# Fitting a minibinder to 4a-hydroxytetrahydrobiopterin dehydratase

An exposed strand edge beside a helix poses a mixed chemical problem. Backbone groups need hydrogen-bond partners, nonpolar side chains need cover from water, and nearby charges are costly to bury. Such a site lies on our target, 4a-hydroxytetrahydrobiopterin dehydratase from unclassified Nitrosomonadales.

The target sequence, which may be one domain of the protein: MKLNDKDINSALLDLDGWVIDGSRIKKIIPMYNWKGVMMLANAIGHIAERAWHHPDILLSFSSITVFLSTHDVGGISQKDIALAKKIDDLINWDPSKDDGSLEGNPLGSEHRYIAK

The starting binder, 73 residues long: GHLERYDFEATLYAPATDDVDLSEALARMLAFADAVLDAFEEAVGPEADPEVRIRWDGDILRLRLRLSYEREN

Computed backbone of the complex, before any changes:
Amino acid sequence: MKLNDKDINSALLDLDGWVIDGSRIKKIIPMYNWKGVMMLANAIGHIAERAWHHPDILLSFSSITVFLSTHDVGGISQKDIALAKKIDDLINWDPSKDDGSLEGNPLGSEHRYIAK
Amino acid sequence: GHLERYDFEATLYAPATDDVDLSEALARMLAFADAVLDAFEEAVGPEADPEVRIRWDGDILRLRLRLSYEREN
């Protein structure tokens, strides 16, 4: 079911950096390197396939832009909001701030790829 | 100076068959795009500017690769 503008704006408050872009929502994810861009694109593709709902994705050397919309309704639906939340969960997970079992990437490490 | 520009574009499609795993197809397409980027950089120079657009269009996965490189001579 297509969401109206009020419901979309309300849902965006619970998401991290997603904005309205015409009939879609969009997030730009800054990246440090092309290897990271390729790895994250694969992870998003996996999530989309598991969800059976797919974004459009634009990869650049230093960024990934994710676009979500629902073709069947000609706009934005709860499927788009739900998938955006899963993508945020993937991106915003910081292993070093859990229970200390995982250290995460070292500070200043060349292995970091999502620019926070 | 005068800028020289080098461009490359390719579009890849995953077959629309019952046995296609689209997430595996994506991984293969991205690996191919990366290999093309490496070959392009060997031909024209480092720091090529890649752009990849990915769309799931029904049961078909489409990837459009654009590469560009500019240098001042």
């Amino acid at each position: 079911m297509k969401l109206n503008d009020k419901d979309i704006n309300s849902a965006l408050l619970d998401l991290d950096g997603w904005v309205i872009d015409g009939s879609r929502i969009k997030k730009i994810i800054p990246m440090y390197n092309w290897k990271g861009v390729m790895m994250l694109a694969n992870a998003i593709g996996h999530i989309a396939e598991r969800a059976w709902h797919h974004p459009d994705i634009l990869l650049s050397f230093s960024s990934i832009t994710v676009f979500l919309s629902t073709h069947d309704v000609g706009g934005i639906s709860q499927k788009d909001i739900a998938l955006a939340k899963k993508i945020d969960d993937l991106i915003n997970w910081d292993p070093s701030k859990d229970d200390g079992s995982l250290e995460g990437n070292p500070l200043g490490s060349e292995h970091r790829y999502i620019a926070k | 100076g005068h800028l020289e520009r080098y461009d490359f574009e390719a579009t890849l499609y995953a077959p629309a068959t019952d046995d296609v795993d689209l997430s595996e197809a994506l991984a293969r397409m991205l690996a191919f795009a990366d290999a093309v980027l490496d070959a392009f950089e060997e031909a024209v120079g480092p720091e090529a500017d890649p752009e990849v657009r990915i769309r799931w269009d029904g049961d078909i996965l489409r990837l459009r690769l654009r590469l560009s490189y500019e240098r001042e001579n």

Every structure and outcome here comes from computational prediction, and none has been measured in an experiment. Each design is compared with the parent sequence, the best one so far, and its changes carry forward only if it scores above that parent.

## 1. L26Y and D34S

Both changes fall in the binder's first helix, where Leu26 grazes target Ala41, Asn42 and Gly45, and Asp34 hydrogen-bonds to target Trp34. The design scores far below the parent sequence, and the binder can no longer be placed reliably. Tyrosine may crowd the target helix, or serine may be too short for the hydrogen bond, but the pair cannot be separated.

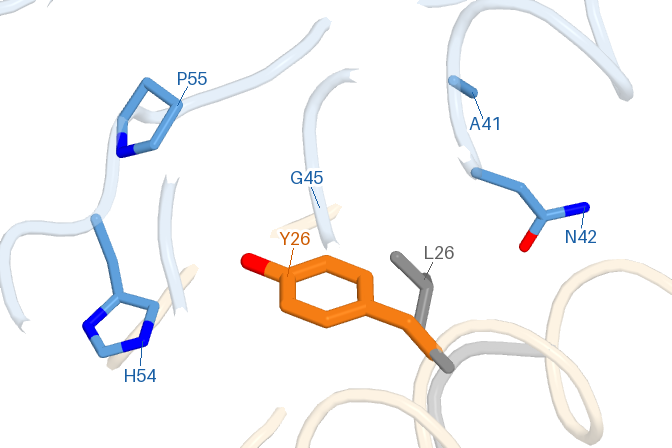
L26Y near target Ala41, Asn42 and Gly45, with the old side chain gray, the new one orange and target residues blue. Only one of the repeated predictions is pictured each time, with dashes for its possible hydrogen bonds; only those that persist from model to model count as bonds in the text.

## 2. S23A

Ser23, in the same binder helix, lightly brushes target Gly45 and Glu49. With alanine there, the design scores level with the parent sequence. Ala23 has no lasting contact with the target, which suggests the hydroxyl contributes little in this setting.

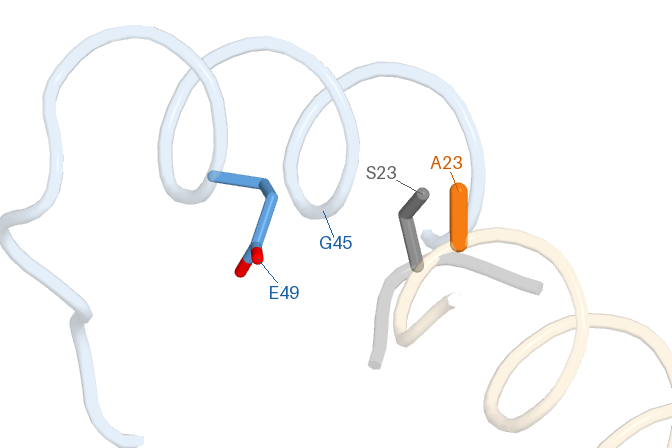
S23A beside target Gly45 and Glu49.

## 3. P46G

Binder Pro46 sits in a loop and makes no consistent contact with the target. Changing it to glycine gives a design that scores far above the parent sequence, and P46G is carried forward.

Gly46 makes no consistent contact either, so contacts do not explain the gain. Proline restricts the backbone while glycine frees it, and a looser loop may let the neighboring helix and strand settle better against the target.

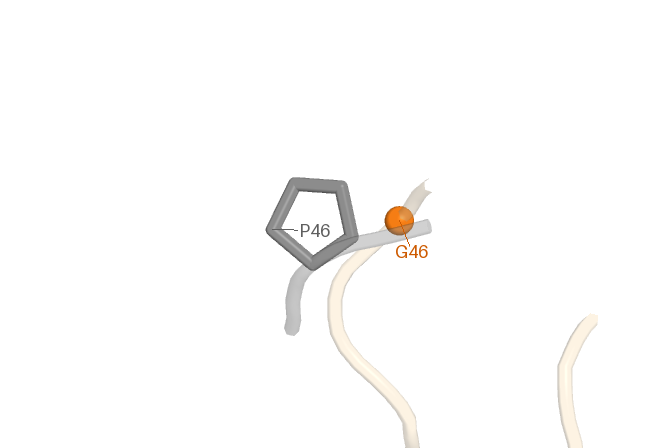
P46G, with no target residue near enough to be drawn.

## 4. W56L and L63A

Trp56, on the binder's second strand, rests against target Gly45, His54, Pro55 and Ile57. Leu63, on its third strand, lies outside the interface. Together the changes score below the parent sequence.

Leu56 retains only His54, and binder Val52 stops packing against target Leu59. The smaller side chain at 56 could be responsible, or Ala63 could weaken the binder's own core.

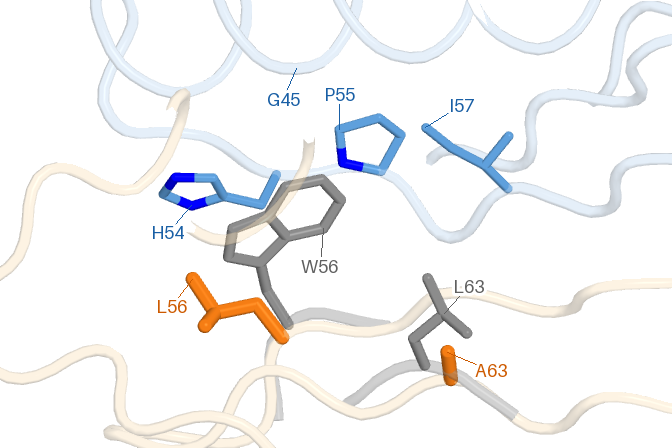
W56L and L63A with target Gly45, His54, Pro55 and Ile57.

## 5. A27I and W56F

Binder Ala27 just reaches target Asn42 from the helix, while Trp56 covers the patch around target His54. This design falls far below the parent sequence.

Ile27 still only skims Asn42. Phe56 keeps His54 and adds a backbone hydrogen bond to target Asp56, but gives up Gly45, Pro55 and Ile57. That loss may matter, as may placing a beta-branched isoleucine in a helix.

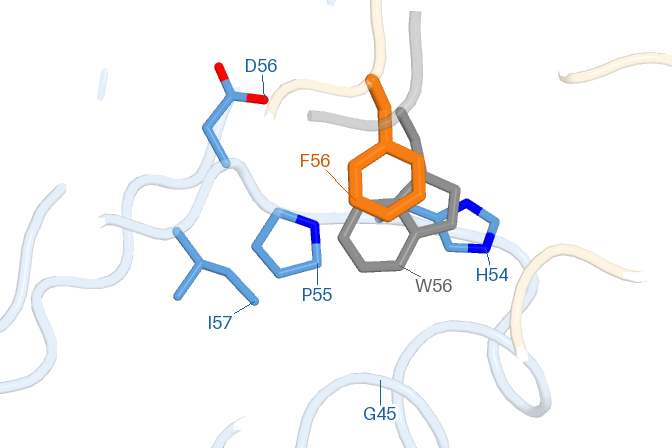
W56F among target Gly45, His54, Pro55, Asp56 and Ile57.

## 6. D18R and V52M

Binder Asp18 is a loop residue without a regular target partner. Binder Val52 touches target Trp34 and Leu59, and its backbone hydrogen-bonds to that of Leu59. The result scores below the parent sequence.

Arg18 now leans on target Trp52, and Met52 adds target Met38 to valine's contacts. Extra contact is evidently not enough. Flexible methionine may support the strand less well than valine, though the arginine could also be at fault.

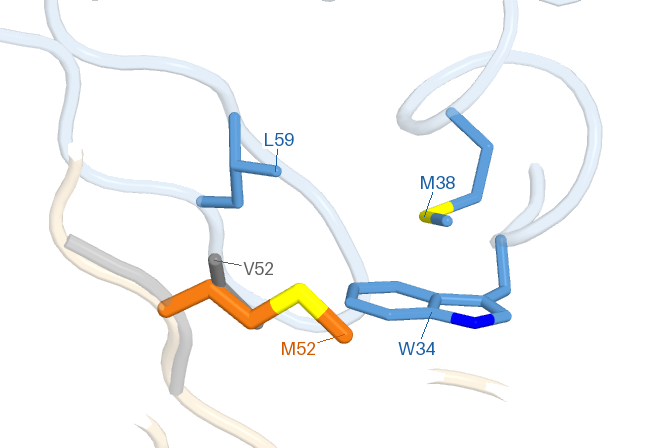
V52M with target Trp34, Met38 and Leu59.

## 7. A27L

Here binder Ala27, at the fringe of target Asn42, changes alone. Leucine scores below the parent sequence. Its contact with Asn42 remains marginal, so it probably adds nonpolar surface that this polar neighbor cannot usefully bury.

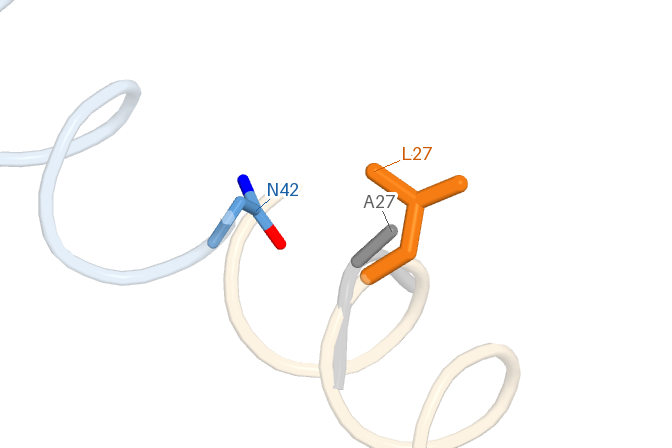
A27L next to target Asn42.

## 8. S23A and W56L

In the current parent, binder Ser23 grazes target His46, and Trp56 still spans target Gly45, His54, Pro55 and Ile57. The two changes leave the score about where it was.

Leu56 again holds only His54, but Ala23 meets target Glu49, and binder Leu22 gains a backbone hydrogen bond to Glu49 and contact with His54. These gains may offset the missing ring. Since Leu56 is tolerated here, L63A becomes the likelier cause of the drop in design 4.

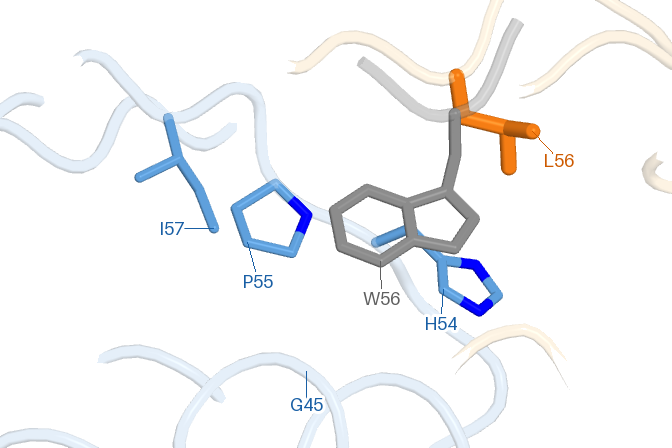
W56L with target Gly45, His54, Pro55 and Ile57.

## 9. A16E and S68T

Neither Ala16, in a binder loop, nor Ser68, on its third strand, stays in touch with the target. The design scores on a par with the parent sequence. Glu16 lies against target Trp52 but also approaches the negative charge of target Glu49, so packing and repulsion may cancel. Thr68 remains off the interface.

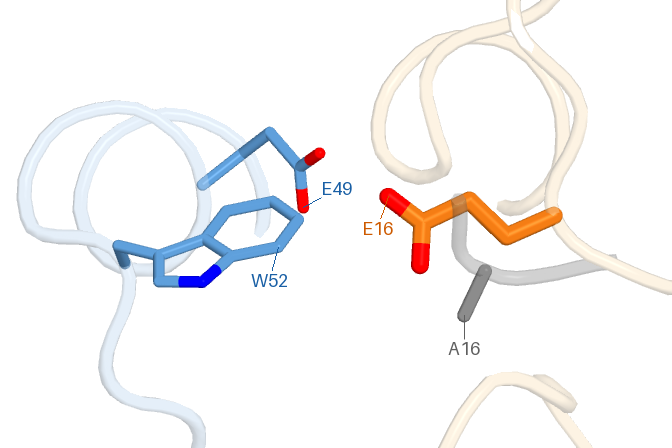
A16E near target Glu49 and Trp52.

## 10. L37E and R53M

Binder Leu37 presses against target Trp34 from the helix, and binder Arg53 lies along target Leu58. Changing both puts the design below the parent sequence.

Met53 keeps the Leu58 contact, and Glu37 both touches and hydrogen-bonds to Trp34. However, binder Asp34 loses its own bond to that tryptophan, Leu30 leaves target Met38, and Trp56 leaves target Gly45. Glu37 may repel Asp34, a helical turn away, or compete with it for the indole NH. Losing the arginine could also contribute.

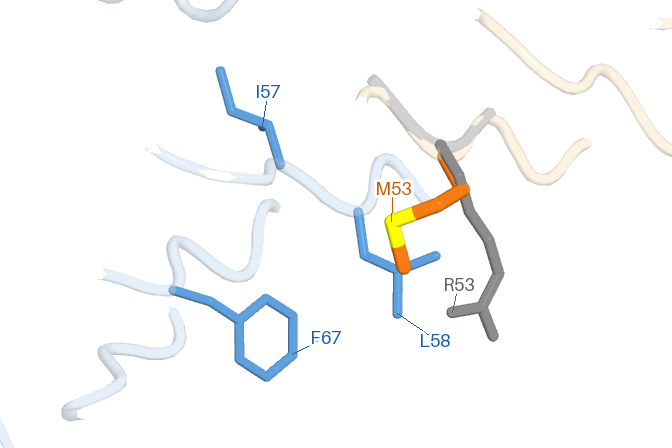
R53M with target Ile57, Leu58 and Phe67.

## 11. D18W and I54F

Binder Ile54 pairs its backbone with target Ile57 and nestles against Ile57 and Leu59, while Asp18 has no settled partner. The design scores far below the parent sequence.

Phe54 keeps the same contacts and Trp18 finds none, so the contacts leave the drop unexplained. A rigid ring may fit poorly at 54, or an exposed tryptophan may disturb the loop.

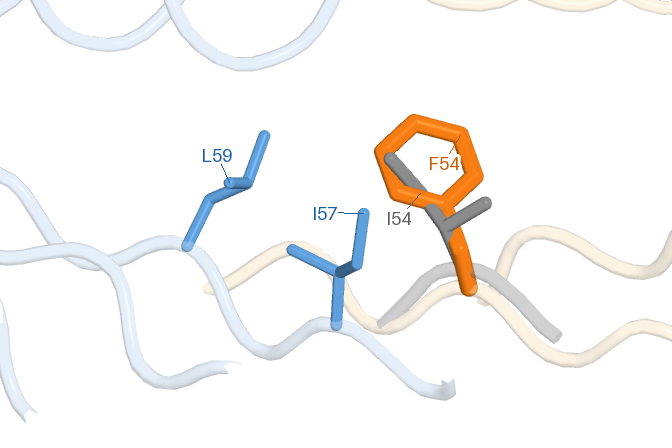
I54F against target Ile57 and Leu59.

## 12. V20H

Val20 occupies a binder loop with no persistent target contact. Histidine scores about the same as the parent sequence. It only brushes target Glu49, probably too lightly to matter.

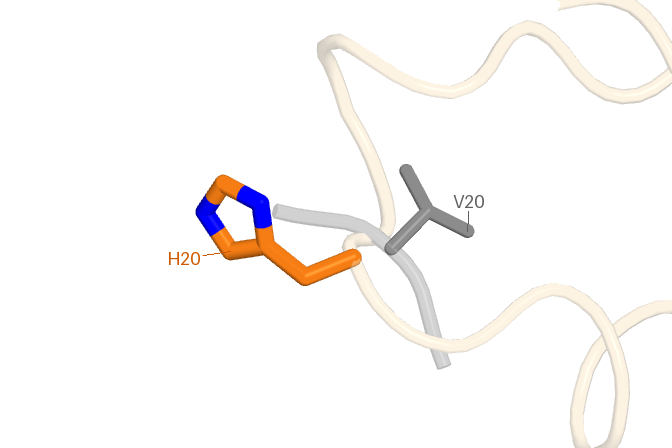
V20H, with no target residue within drawing range.

## 13. D18N and A27R

Binder Asp18 is free of the target, and Ala27 sits at the edge of target Asn42. The score is essentially unchanged from the parent sequence.

Asn18 stays free, while Arg27 packs against Asn42. Size alone is therefore unlikely to explain the result with Leu27. Arginine's charged tip may be more comfortable in these polar surroundings.

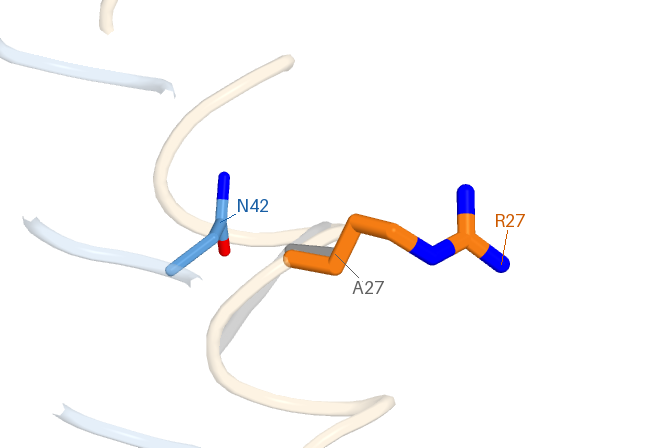
A27R beside target Asn42.

## 14. L30A

Binder Leu30 extends from the helix onto target Met38. Trimming it to alanine sends the design far below the parent sequence, with no dependable binding arrangement predicted. Because this change stands alone, it points to Leu30 as an anchor, probably one that fills nonpolar space between the two helices.

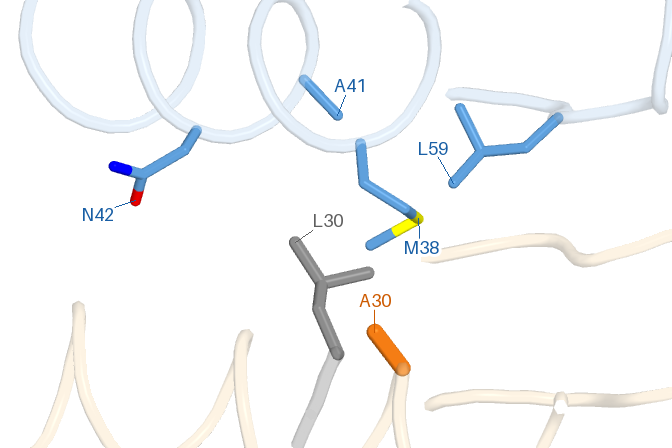
L30A with target Met38, Ala41, Asn42 and Leu59.

## 15. L22Y and V52I

Leu22, at the start of the binder helix, touches target Glu49. Binder Val52 contacts target Trp34 and Leu59 and pairs with the Leu59 backbone. This design scores above the parent sequence, and both changes are kept.

Tyr22 spreads over target Gly45, Ala48 and His54 and makes a backbone hydrogen bond to Glu49. Binder Asp21 and Ser23 also meet Glu49, Ser23 with a backbone hydrogen bond, while Trp56 withdraws from target Gly45, Pro55 and Ile57. Ile52 preserves valine's contacts and its strand-friendly branching. Tyrosine seems to take over part of the tryptophan's role, although either change could supply the gain.

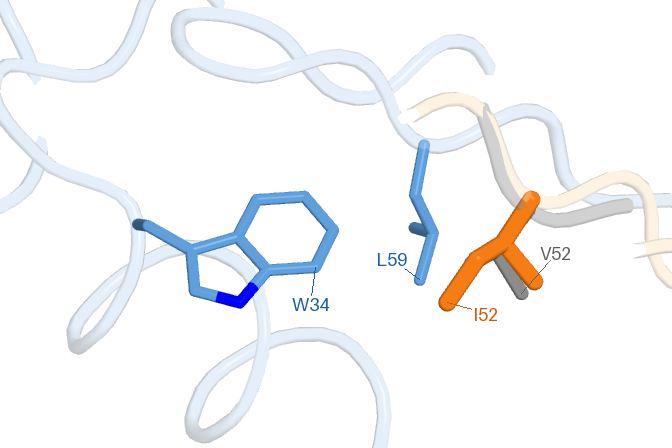
V52I with target Trp34 and Leu59.

## 16. D34Q and W56L

Binder Asp34 now hydrogen-bonds to target Trp34 and touches target Met38, while Trp56 touches and hydrogen-bonds to target His54. The pair scores above the parent sequence and is carried forward.

Gln34 keeps only the bond to Trp34, and Leu56 only the packing against His54, so no new contact accounts for the gain. Neutral glutamine may be easier to bury than aspartate, and Tyr22 may make a large ring at 56 unnecessary. Neither change can take sole credit.

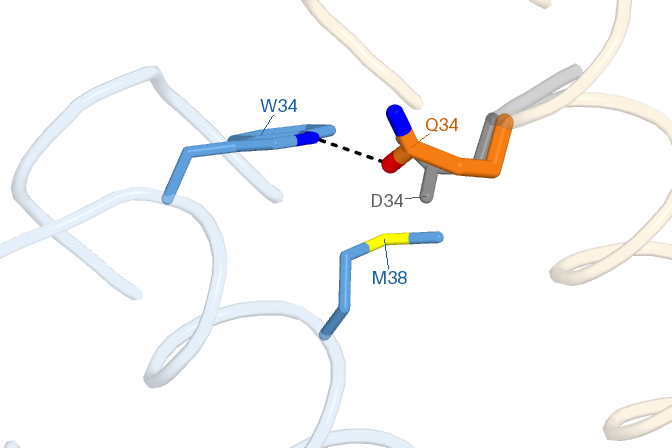
D34Q near target Trp34 and Met38.

## 17. L37Q

Binder Leu37 rests on target Trp34. With glutamine in its place, the design scores level with the parent sequence, so leucine stays. Gln37 retains the contact and adds a hydrogen bond to Trp34, and binder Ile52 reaches target Met38. The cost of drawing an amide out of water may balance these additions.

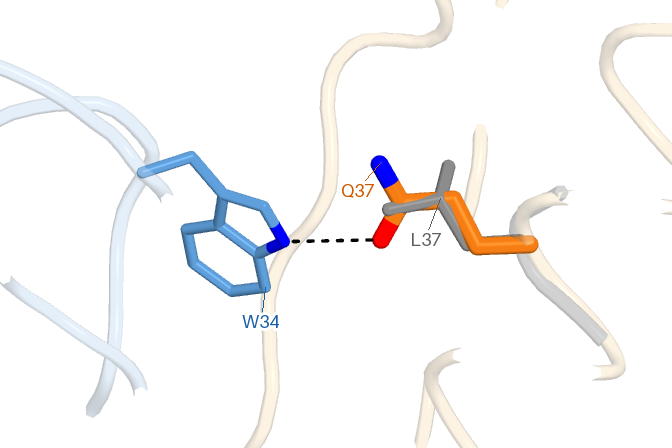
L37Q beside target Trp34.

## What this target wants from a binder

The best is design 16, which carries L22Y, D34Q, P46G, V52I and W56L. It scores far above the starting binder, and its interface is predicted with confidence.

Its sequence: GHLERYDFEATLYAPATDDVDYSEALARMLAFAQAVLDAFEEAVGGEADPEIRIRLDGDILRLRLRLSYEREN

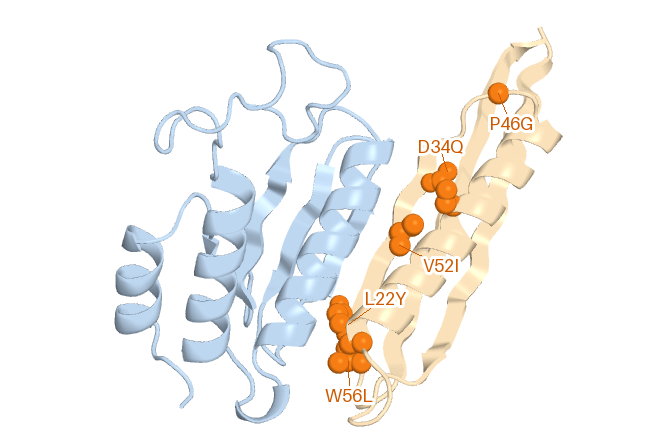
The whole final complex, with the target pale blue, the binder pale orange and side chains that differ from the start as orange spheres.

The predictions favor a binder strand that pairs with the target's strand edge, with the backbones of binder positions 52 and 54 bonded to target Leu59 and Ile57. Beta-branched aliphatic side chains appear to suit both. Around them, binder Pro50 meets target Trp34 and Phe61, Glu51 and Arg53 lie against target Leu58, and Arg55 forms a salt bridge with target Asp56, despite the nearby positive charge of target Arg24.

On the binder helix, they favor leucine at 30 against target Met38, a hydrogen-bonding side chain such as glutamine at 34, and leucine or glutamine at 37, the latter two positions both engaging target Trp34. Tyrosine at 22 covers target Gly45, Ala48 and His54, and alongside it leucine is enough at 56. Away from the interface, glycine at binder position 46 gives the only gain traceable to a single change.

The predictions argue most directly against shrinking Leu30 to alanine or putting leucine at 27. Paired changes also cast suspicion on tyrosine at 26, glutamate at 37, methionine at 52, phenylalanine at 54 or 56 and alanine at 63, though their partners may share the blame. New contacts from the binder loop at 16 to 20 bring no predicted benefit in these designs, so preserving the paired strand and the helix anchor comes first.